Shaping a minibinder against an ArsR family regulator

A phenylalanine on one of the target's helices is the landmark of this site, with binder side chains gathered around its ring. The target is an ArsR family transcriptional regulator from Alphaproteobacteria, and the binder is a 69-residue minibinder with four helices. Every structure and every effect on binding here is computed, not measured.

Target sequence: MDNLSDTFFALSDPTRRAILLRLSKGDATVGELASPFEMSAPAITKHLKILERSGLIRKEKDGQLRRCILQEKPLKGASEWLEHYSHFWEGSFAQLDDTLKVLVAEEDAE

Starting binder sequence: SLREFAIKQLRRGKEKVKGYPKVEEVVQKLIEILENGSATSAKLAAIEIKIVLSEPSPEENAKQLKALA

Predicted starting complex, target first:
């Protein structure tokens, strides 16, 4: 079963990651998700279908509306995989100093 | 954990940017997301910060990190 691959595909897009972060703070309808991302309902729905297919969200009926709910089980698998390789990711935080230097330079120029 | 490692690195970075209040604020907001979020929110935030910092362009990383905060 390739649920982990499906999970990482779903996570590969910055909009989908932002949607998941929002849902980690509470359930939401499609409309509630679309407004903050300044997206049309069809655009947000395309992302939600990918997230649903991966199992990262599920939808429940709430009257005429459907609520999107984060499902943590596939996220746990992805998190455990990443933590297994965490020592290989230390280089990413080596970029932090250079990134902060850019922000410092921007503040100095203002 | 990735969360704990990220917090440690961000605190080190915050000390290096002392005297730059706008940069300090960006770093502090990221620390707060990681410290004060639910377990799930903190994991997602830590993953996002790591992905942002994986890019080879410090200029793009700075833009994305600021947006995340």
């Amino acid at each position: 079963m390739d649920n982990l691959s499906d999970t990482f595909f779903a996570l590969s897009d910055p909009t989908r990651r932002a949607i998941l972060l929002r849902l980690s703070k509470g359930d939401a309808t499609v409309g509630e998700l679309a407004s903050p991302f300044e997206m049309s309902a069809p655009a947000i729905t395309k992302h939600l279908k990918i997230l649903e297919r991966s199992g990262l969200i599920r939808k429940e009926k709430d009257g005429q509306l459907r609520r999107c709910i984060l499902q943590e089980k596939p996220l746990k698998g992805a998190s455990e995989w990443l933590e297994h390789y965490s020592h290989f990711w230390e280089g990413s935080f080596a970029q932090l100093d250079d990134t902060l230097k850019v922000l410092v330079a921007e503040e100095d120029a203002e | 954990s990735l969360r704990e490692f990220a917090i440690k690195q961000l605190r080190r970075g915050k000390e290096k940017v002392k005297g730059y209040p706008k940069v300090e604020e960006v770093v502090q907001k990221l620390i707060e997301i990681l410290e004060n979020g639910s377990a799930t929110s903190a994991k997602l935030a830590a993953i996002e910060i790591k992905i942002v910092l994986s890019e080879p362009s410090p200029e793009e990383n700075a833009k994305q990190l600021k947006a995340l905060a």

That phenylalanine is target F93, surrounded by binder F5, A6 and Q9 from helix 1 and I49, K50 and L53 from helix 3. Helix 3 also reaches target R17 and L75, while binder Y20, K22 and K66 meet the target's acidic C-terminal end. Each step makes one or more substitutions in the template, meaning the best binder so far.

1. Does L2I cost us anything in binding to the target? Yes, predicted binding drops. Binder L2, at the start of helix 1, only grazes target F93, and the variant cannot be placed on the target with confidence. So light a contact explains little, though isoleucine branches close to the backbone and may fit this helix less comfortably.

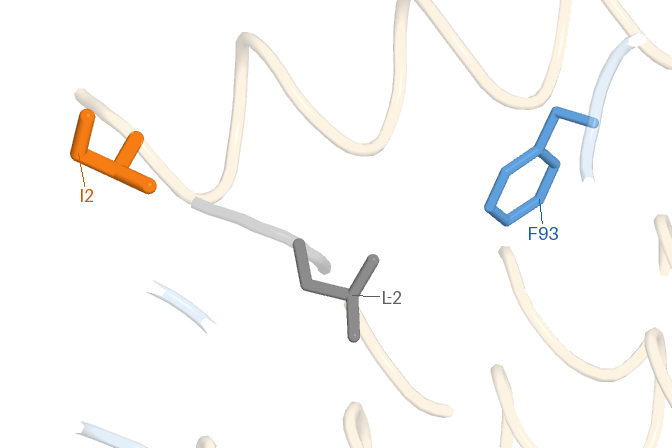
L2I is overlaid on the template's pose, with the old side chain gray, the new one orange and target F93 blue. Dashes in these pictures mark polar contacts in a single prediction; some don't hold up in repeat predictions, and the text doesn't count them.

2. Does the I47A+L53A+E55K variant still hold onto the target as well as before? No, it is predicted to hold on less well. In helix 3, binder I47 rests against target L82 and binder L53 against target F93, L96 and T99, while the binder's loop residue E55 skims target Q95. The variant has no reliable pose. The alanines probably leave hydrophobic surface uncovered, although the charge reversal may contribute.

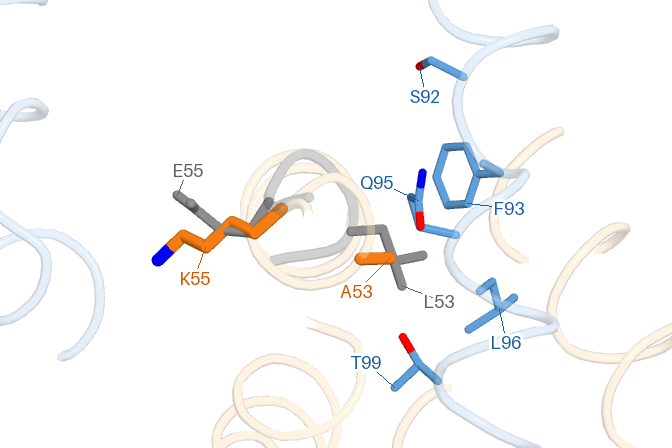
L53A and E55K are shown with target S92, F93, Q95, L96 and T99.

3. Does P21Y+V26F+A62Y improve or worsen binding? It worsens predicted binding greatly. Binder P21 and V26 in helix 2 hardly reach target E107 and L103, respectively, whereas binder A62 in helix 4 nestles against target V102 and L103. No dependable arrangement emerges for the variant, perhaps because aromatic rings need more room than these positions offer.

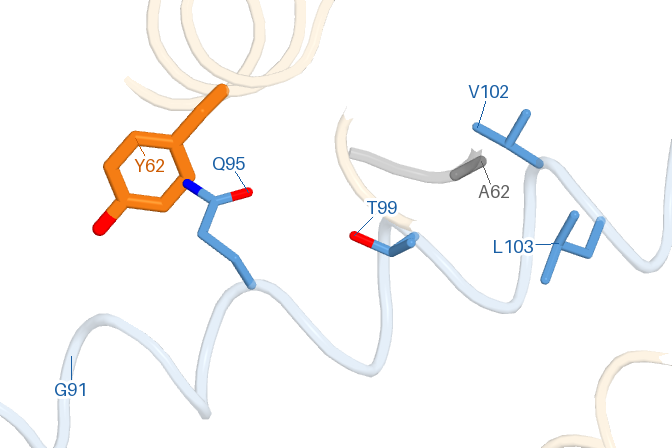
A62Y is overlaid on the template's pose near target T99, V102 and L103.

4. Where does Q9M+L10Y+A45I belong: stronger binder, weaker binder or no change? Much weaker, by prediction. On helix 1, binder Q9 lies against target F93 and binder L10 against target L96; on helix 3, A45 just brushes target L21. The new contacts are uncertain. A bulky tyrosine might crowd target L96, but its effect cannot be separated from the others.

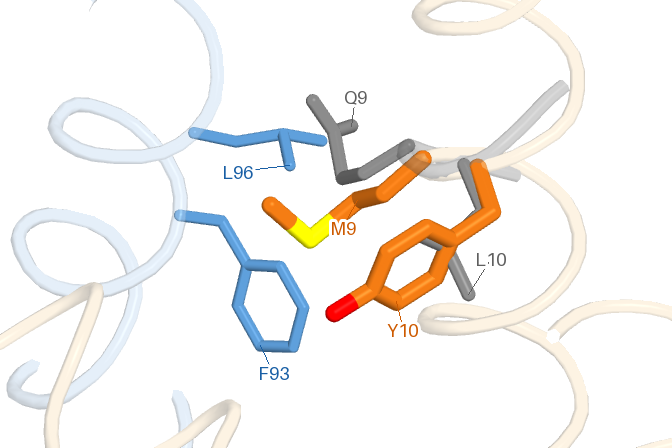
Q9M and L10Y are overlaid on the template's pose beside target F93 and L96.

5. Does L53R+A62E cost us any binding? Yes, the predicted loss is large. Binder L53 and A62 both cover mostly nonpolar surface, including target F93, L96, V102 and L103. The variant finds no convincing placement. Burying a charge without a partner is expensive, which is a plausible problem at either position.

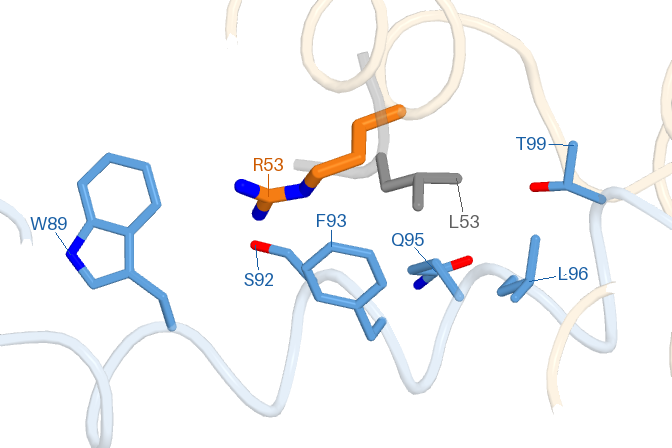
L53R is overlaid on the template's pose among target F93, L96 and T99.

6. Does the I51E+L53Y variant hold on as well as the template? No, its modelled hold is far weaker. Binder I51 in helix 3 lightly touches target R17, so glutamate might seem a natural partner, but there is no trustworthy pose to support a salt bridge. Tyrosine may also be too large for the space binder L53 fills beside target L96.

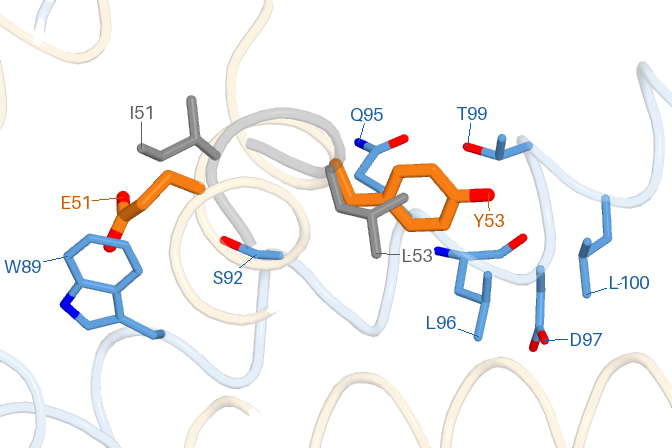
L53Y and I51E are overlaid on the template's pose with target W89, S92, L96 and T99.

7. Can you tell whether Y20N+T40S+L53F improves or worsens binding? It worsens it sharply in the prediction. The binder's loop residue Y20 lies along target V104, E107 and D108 and hydrogen-bonds to D108, while binder T40 in helix 3 meets target L75. The variant's placement is unresolved. Smaller side chains at 20 and 40 may give up packing, and a rigid ring at 53 may fit poorly even though it is hydrophobic.

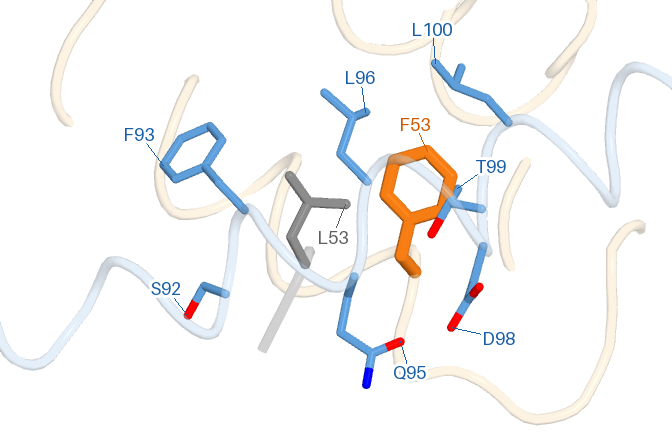
L53F is overlaid on the template's pose near target F93, L96, T99 and L100.

8. Which bin fits K50F: stronger binder, weaker binder or no change? Stronger, as predicted, and it becomes the template. Binder K50 in helix 3 leans on target W89 and F93, whereas phenylalanine reaches target L82, F88, W89 and S92. This largely hydrophobic pocket probably prefers an uncharged occupant. Elsewhere, binder F5 gains contact with target W89, binder L2 gains a backbone hydrogen bond to target E83, and binder L53 loses touch with target T99.

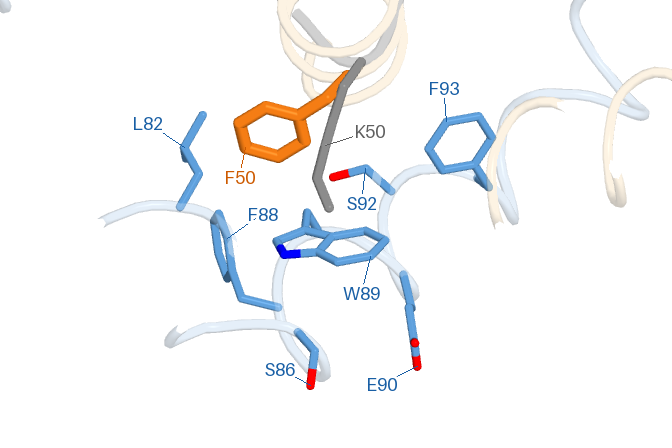
K50F is shown among target L82, F88, W89, S92 and F93.

9. Does A45K+I51H+A62I cost us anything? Yes, much of the predicted binding is lost. In the new template, binder A45 has no steady partner, binder I51 rests on target R17, and binder A62 still faces target V102 and L103. The variant cannot be positioned reliably. Every larger residue tried at 62 accompanies a large loss, which suggests tight space, although none is tested alone.

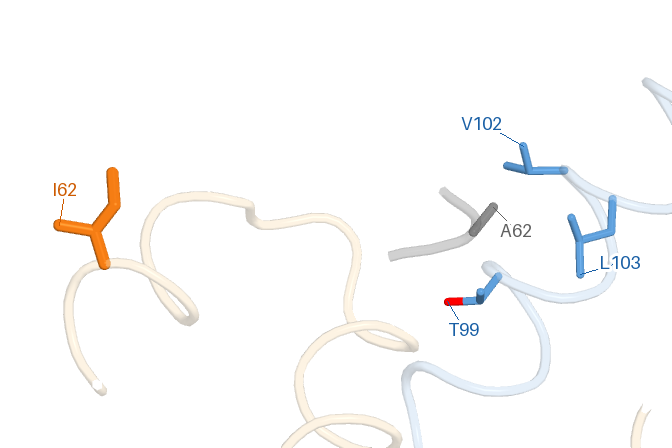
A62I is overlaid on the template's pose beside target T99, V102 and L103.

10. Does the L10I+K43N+I51Q variant keep its hold on the target? No, it is expected to hold on far less well. Binder L10 contacts target L96, binder I51 contacts target R17, and binder K43 in helix 3 grazes target K76 and S79. Without a credible new pose, the cause stays open; altered shape at 10 and added polarity at 51 are both candidates.

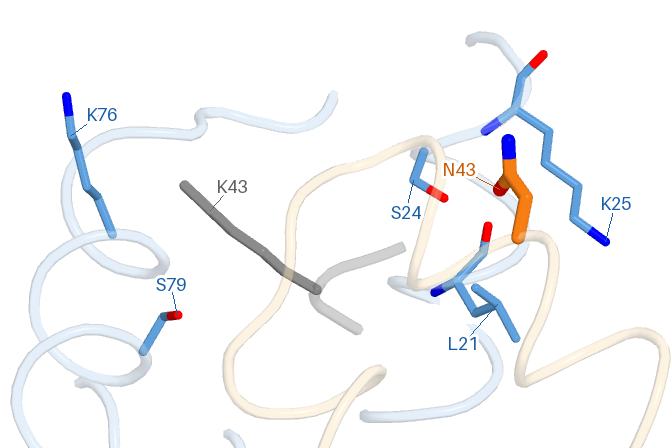
K43N is overlaid on the template's pose with target S24, K76 and S79.

11. Does E48M+F50M+Q64E improve or worsen binding? It improves predicted binding, and all three substitutions enter the template. In helix 3, binder M48 keeps the packing against target R17 but gives up the salt bridge that glutamate makes there. Binder E64 in helix 4 now supplies that bridge, from a position with no steady contact before. Binder M50 retains target L82, F88 and W89, losing S92, and binder K43 gains a salt bridge to target E72. The arginine may be better served by separate partners for its stem and its charge, but no single substitution can take the credit.

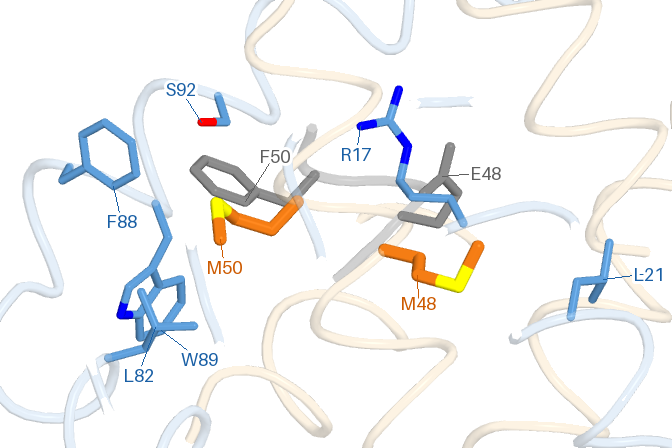
F50M and E48M are shown with target R17, L21, L82, F88 and W89.

12. How would you sort I51V: stronger binder, weaker binder or no change? A far weaker binder in the prediction. Binder I51 now sits against target L11 and R17, and with valine the complex has no dependable pose. Valine is also hydrophobic and branched, but one carbon shorter. This isolated substitution suggests that isoleucine's reach matters, either for meeting the target or for supporting the binder's own fold.

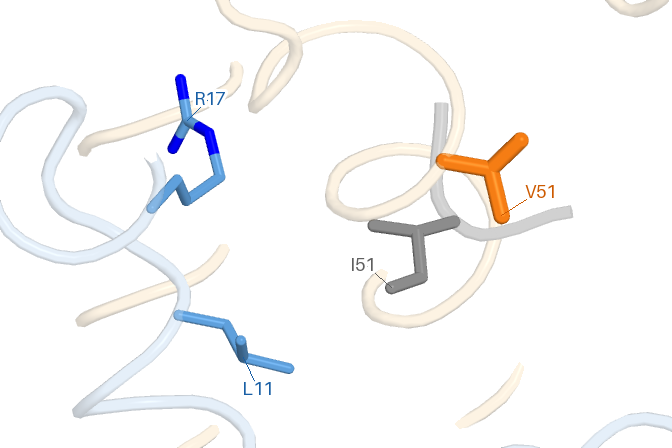
I51V is shown beside target L11 and R17.

13. Does K43T cost us anything in binding? No, predicted binding holds about level, and the template keeps K43. That lysine forms a salt bridge with target E72 and lies against target L75 and K76, while threonine retains only the L75 contact. The bridge apparently adds little, as is common when water competes for both charges.

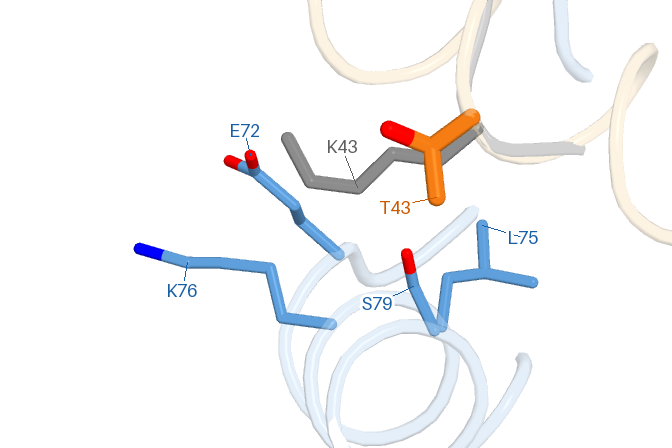
K43T is shown with target E72, L75, K76 and S79.

14. Does the Y20L variant still hold on as well as before? No, its predicted hold is far weaker. Binder Y20 lays its ring along target V104, E107 and D108 and hydrogen-bonds to D108. The variant's contacts cannot be established, but leucine has neither a flat ring nor a hydrogen-bonding side chain, so hydrophobic bulk alone seems insufficient here.

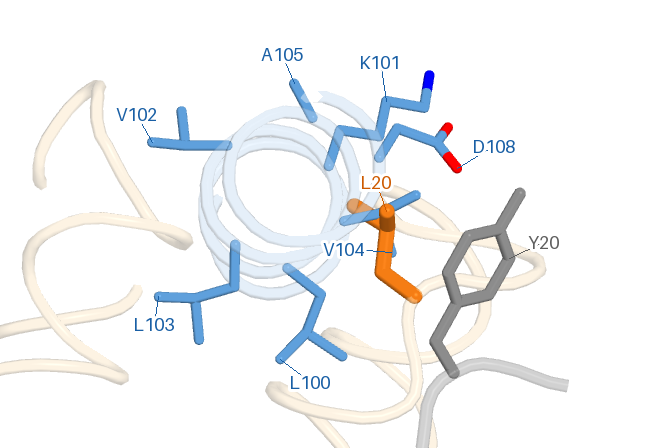
Y20L is overlaid on the template's pose near target L103, V104 and D108.

15. Can you tell whether L2I+E64F helps or harms binding? It harms predicted binding severely. Binder I2 keeps leucine's contact with target W89 and backbone hydrogen bond to E83, and adds packing against target S79, L82 and E83. Binder F64, however, loses the salt bridge to target R17 and finds no steady partner, and binder I51 also parts from R17. Leaving that arginine unpaired may outweigh the added packing, but L2I is unfavorable by itself in step 1, so the blame may be shared.

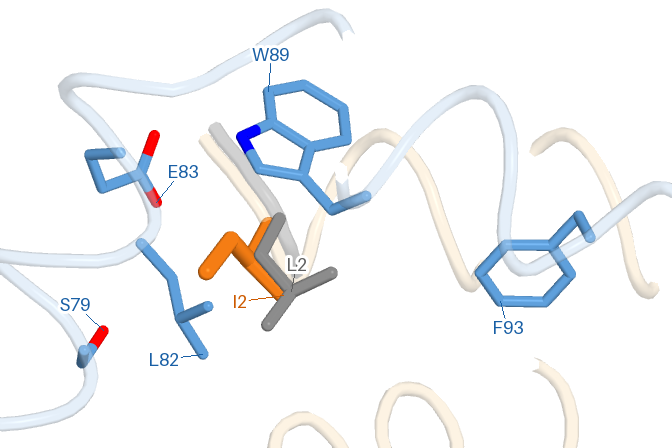
L2I is shown with target S79, L82, E83, W89 and F93.

16. Is F5W+S54Q+N61D a stronger binder, a weaker binder or unchanged? Much weaker, as computed. Binder F5 fits against target W89, E90 and F93, binder S54 in helix 3 skims target S92 and Q95, and binder N61 in helix 4 touches target T99. No reliable pose results. Larger residues at 5 and 54 could crowd the interface, and aspartate could be repelled by this acidic stretch of the target.

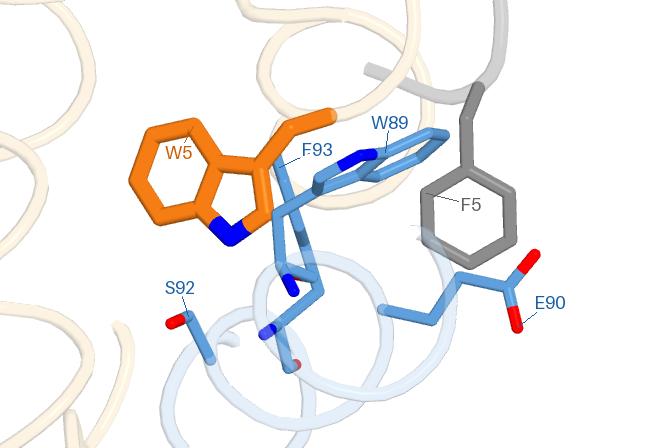
F5W is overlaid on the template's pose beside target W89, E90, S92 and F93.

17. Does Y20H+N61R cost us any binding? No, it gains predicted binding, and both substitutions are kept. Binder H20 preserves tyrosine's packing against target V104 and E107 and its hydrogen bond to D108, offering the ring and polar group that leucine lacks. Where binder N61 simply touches target T99, the longer R61 lies against target Q95 and T99 and hydrogen-bonds to both. Binder S54 also gains a hydrogen bond to target S92, though some contacts lapse, including binder P58 with target D98. The new hydrogen bonds may explain the gain, but neither substitution is tested alone.

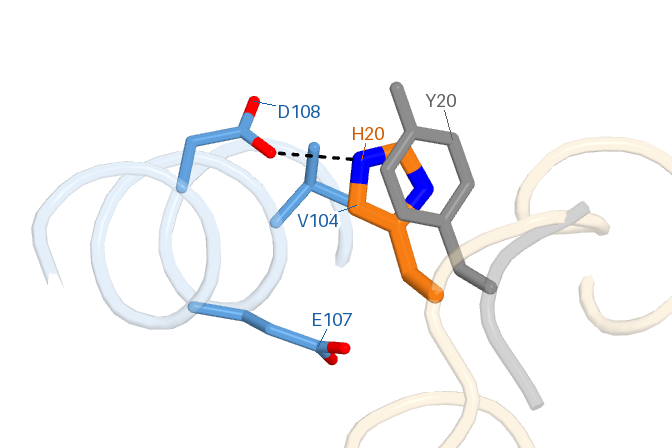
Y20H is shown with target V104, E107 and D108.

The best design is the one from step 17. It carries Y20H+E48M+K50M+N61R+Q64E relative to the start, is predicted to bind far better, and has a confidently modelled interface.

Final binder sequence: SLREFAIKQLRRGKEKVKGHPKVEEVVQKLIEILENGSATSAKLAAIMIMIVLSEPSPEERAKELKALA

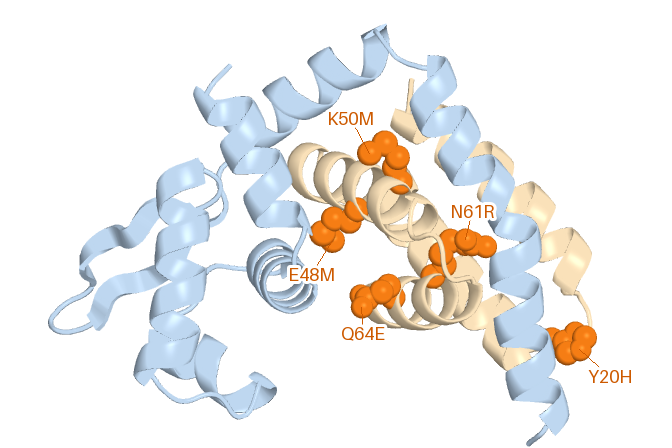
The whole final complex shows the target in pale blue, the binder in pale orange and the side chains that differ from the start as orange spheres.

Against this target, the predictions favor a closely fitted hydrophobic center. Binder F5, L10, I49 and L53 cover the patch around target F93 and L96, and a nonpolar residue at binder position 50, phenylalanine or methionine, suits the pocket of target L82, F88 and W89. Isoleucine is preferred at 51, beside target L11. Leucine at 53 and alanine at 62 also look worth keeping, although that evidence comes only from combined substitutions.

Around this center, the predictions favor well-placed polar partners: a hydrogen-bonding ring at binder position 20 for target D108, arginine at 61 for target Q95 and T99, and glutamate at 64 together with methionine at 48 for target R17. Binder position 43 accepts either lysine or threonine. The predictions argue most directly against shortening I51 or putting leucine at 20, and more tentatively against adding bulk or charge at 53 and 62 or leaving target R17 without an acidic partner.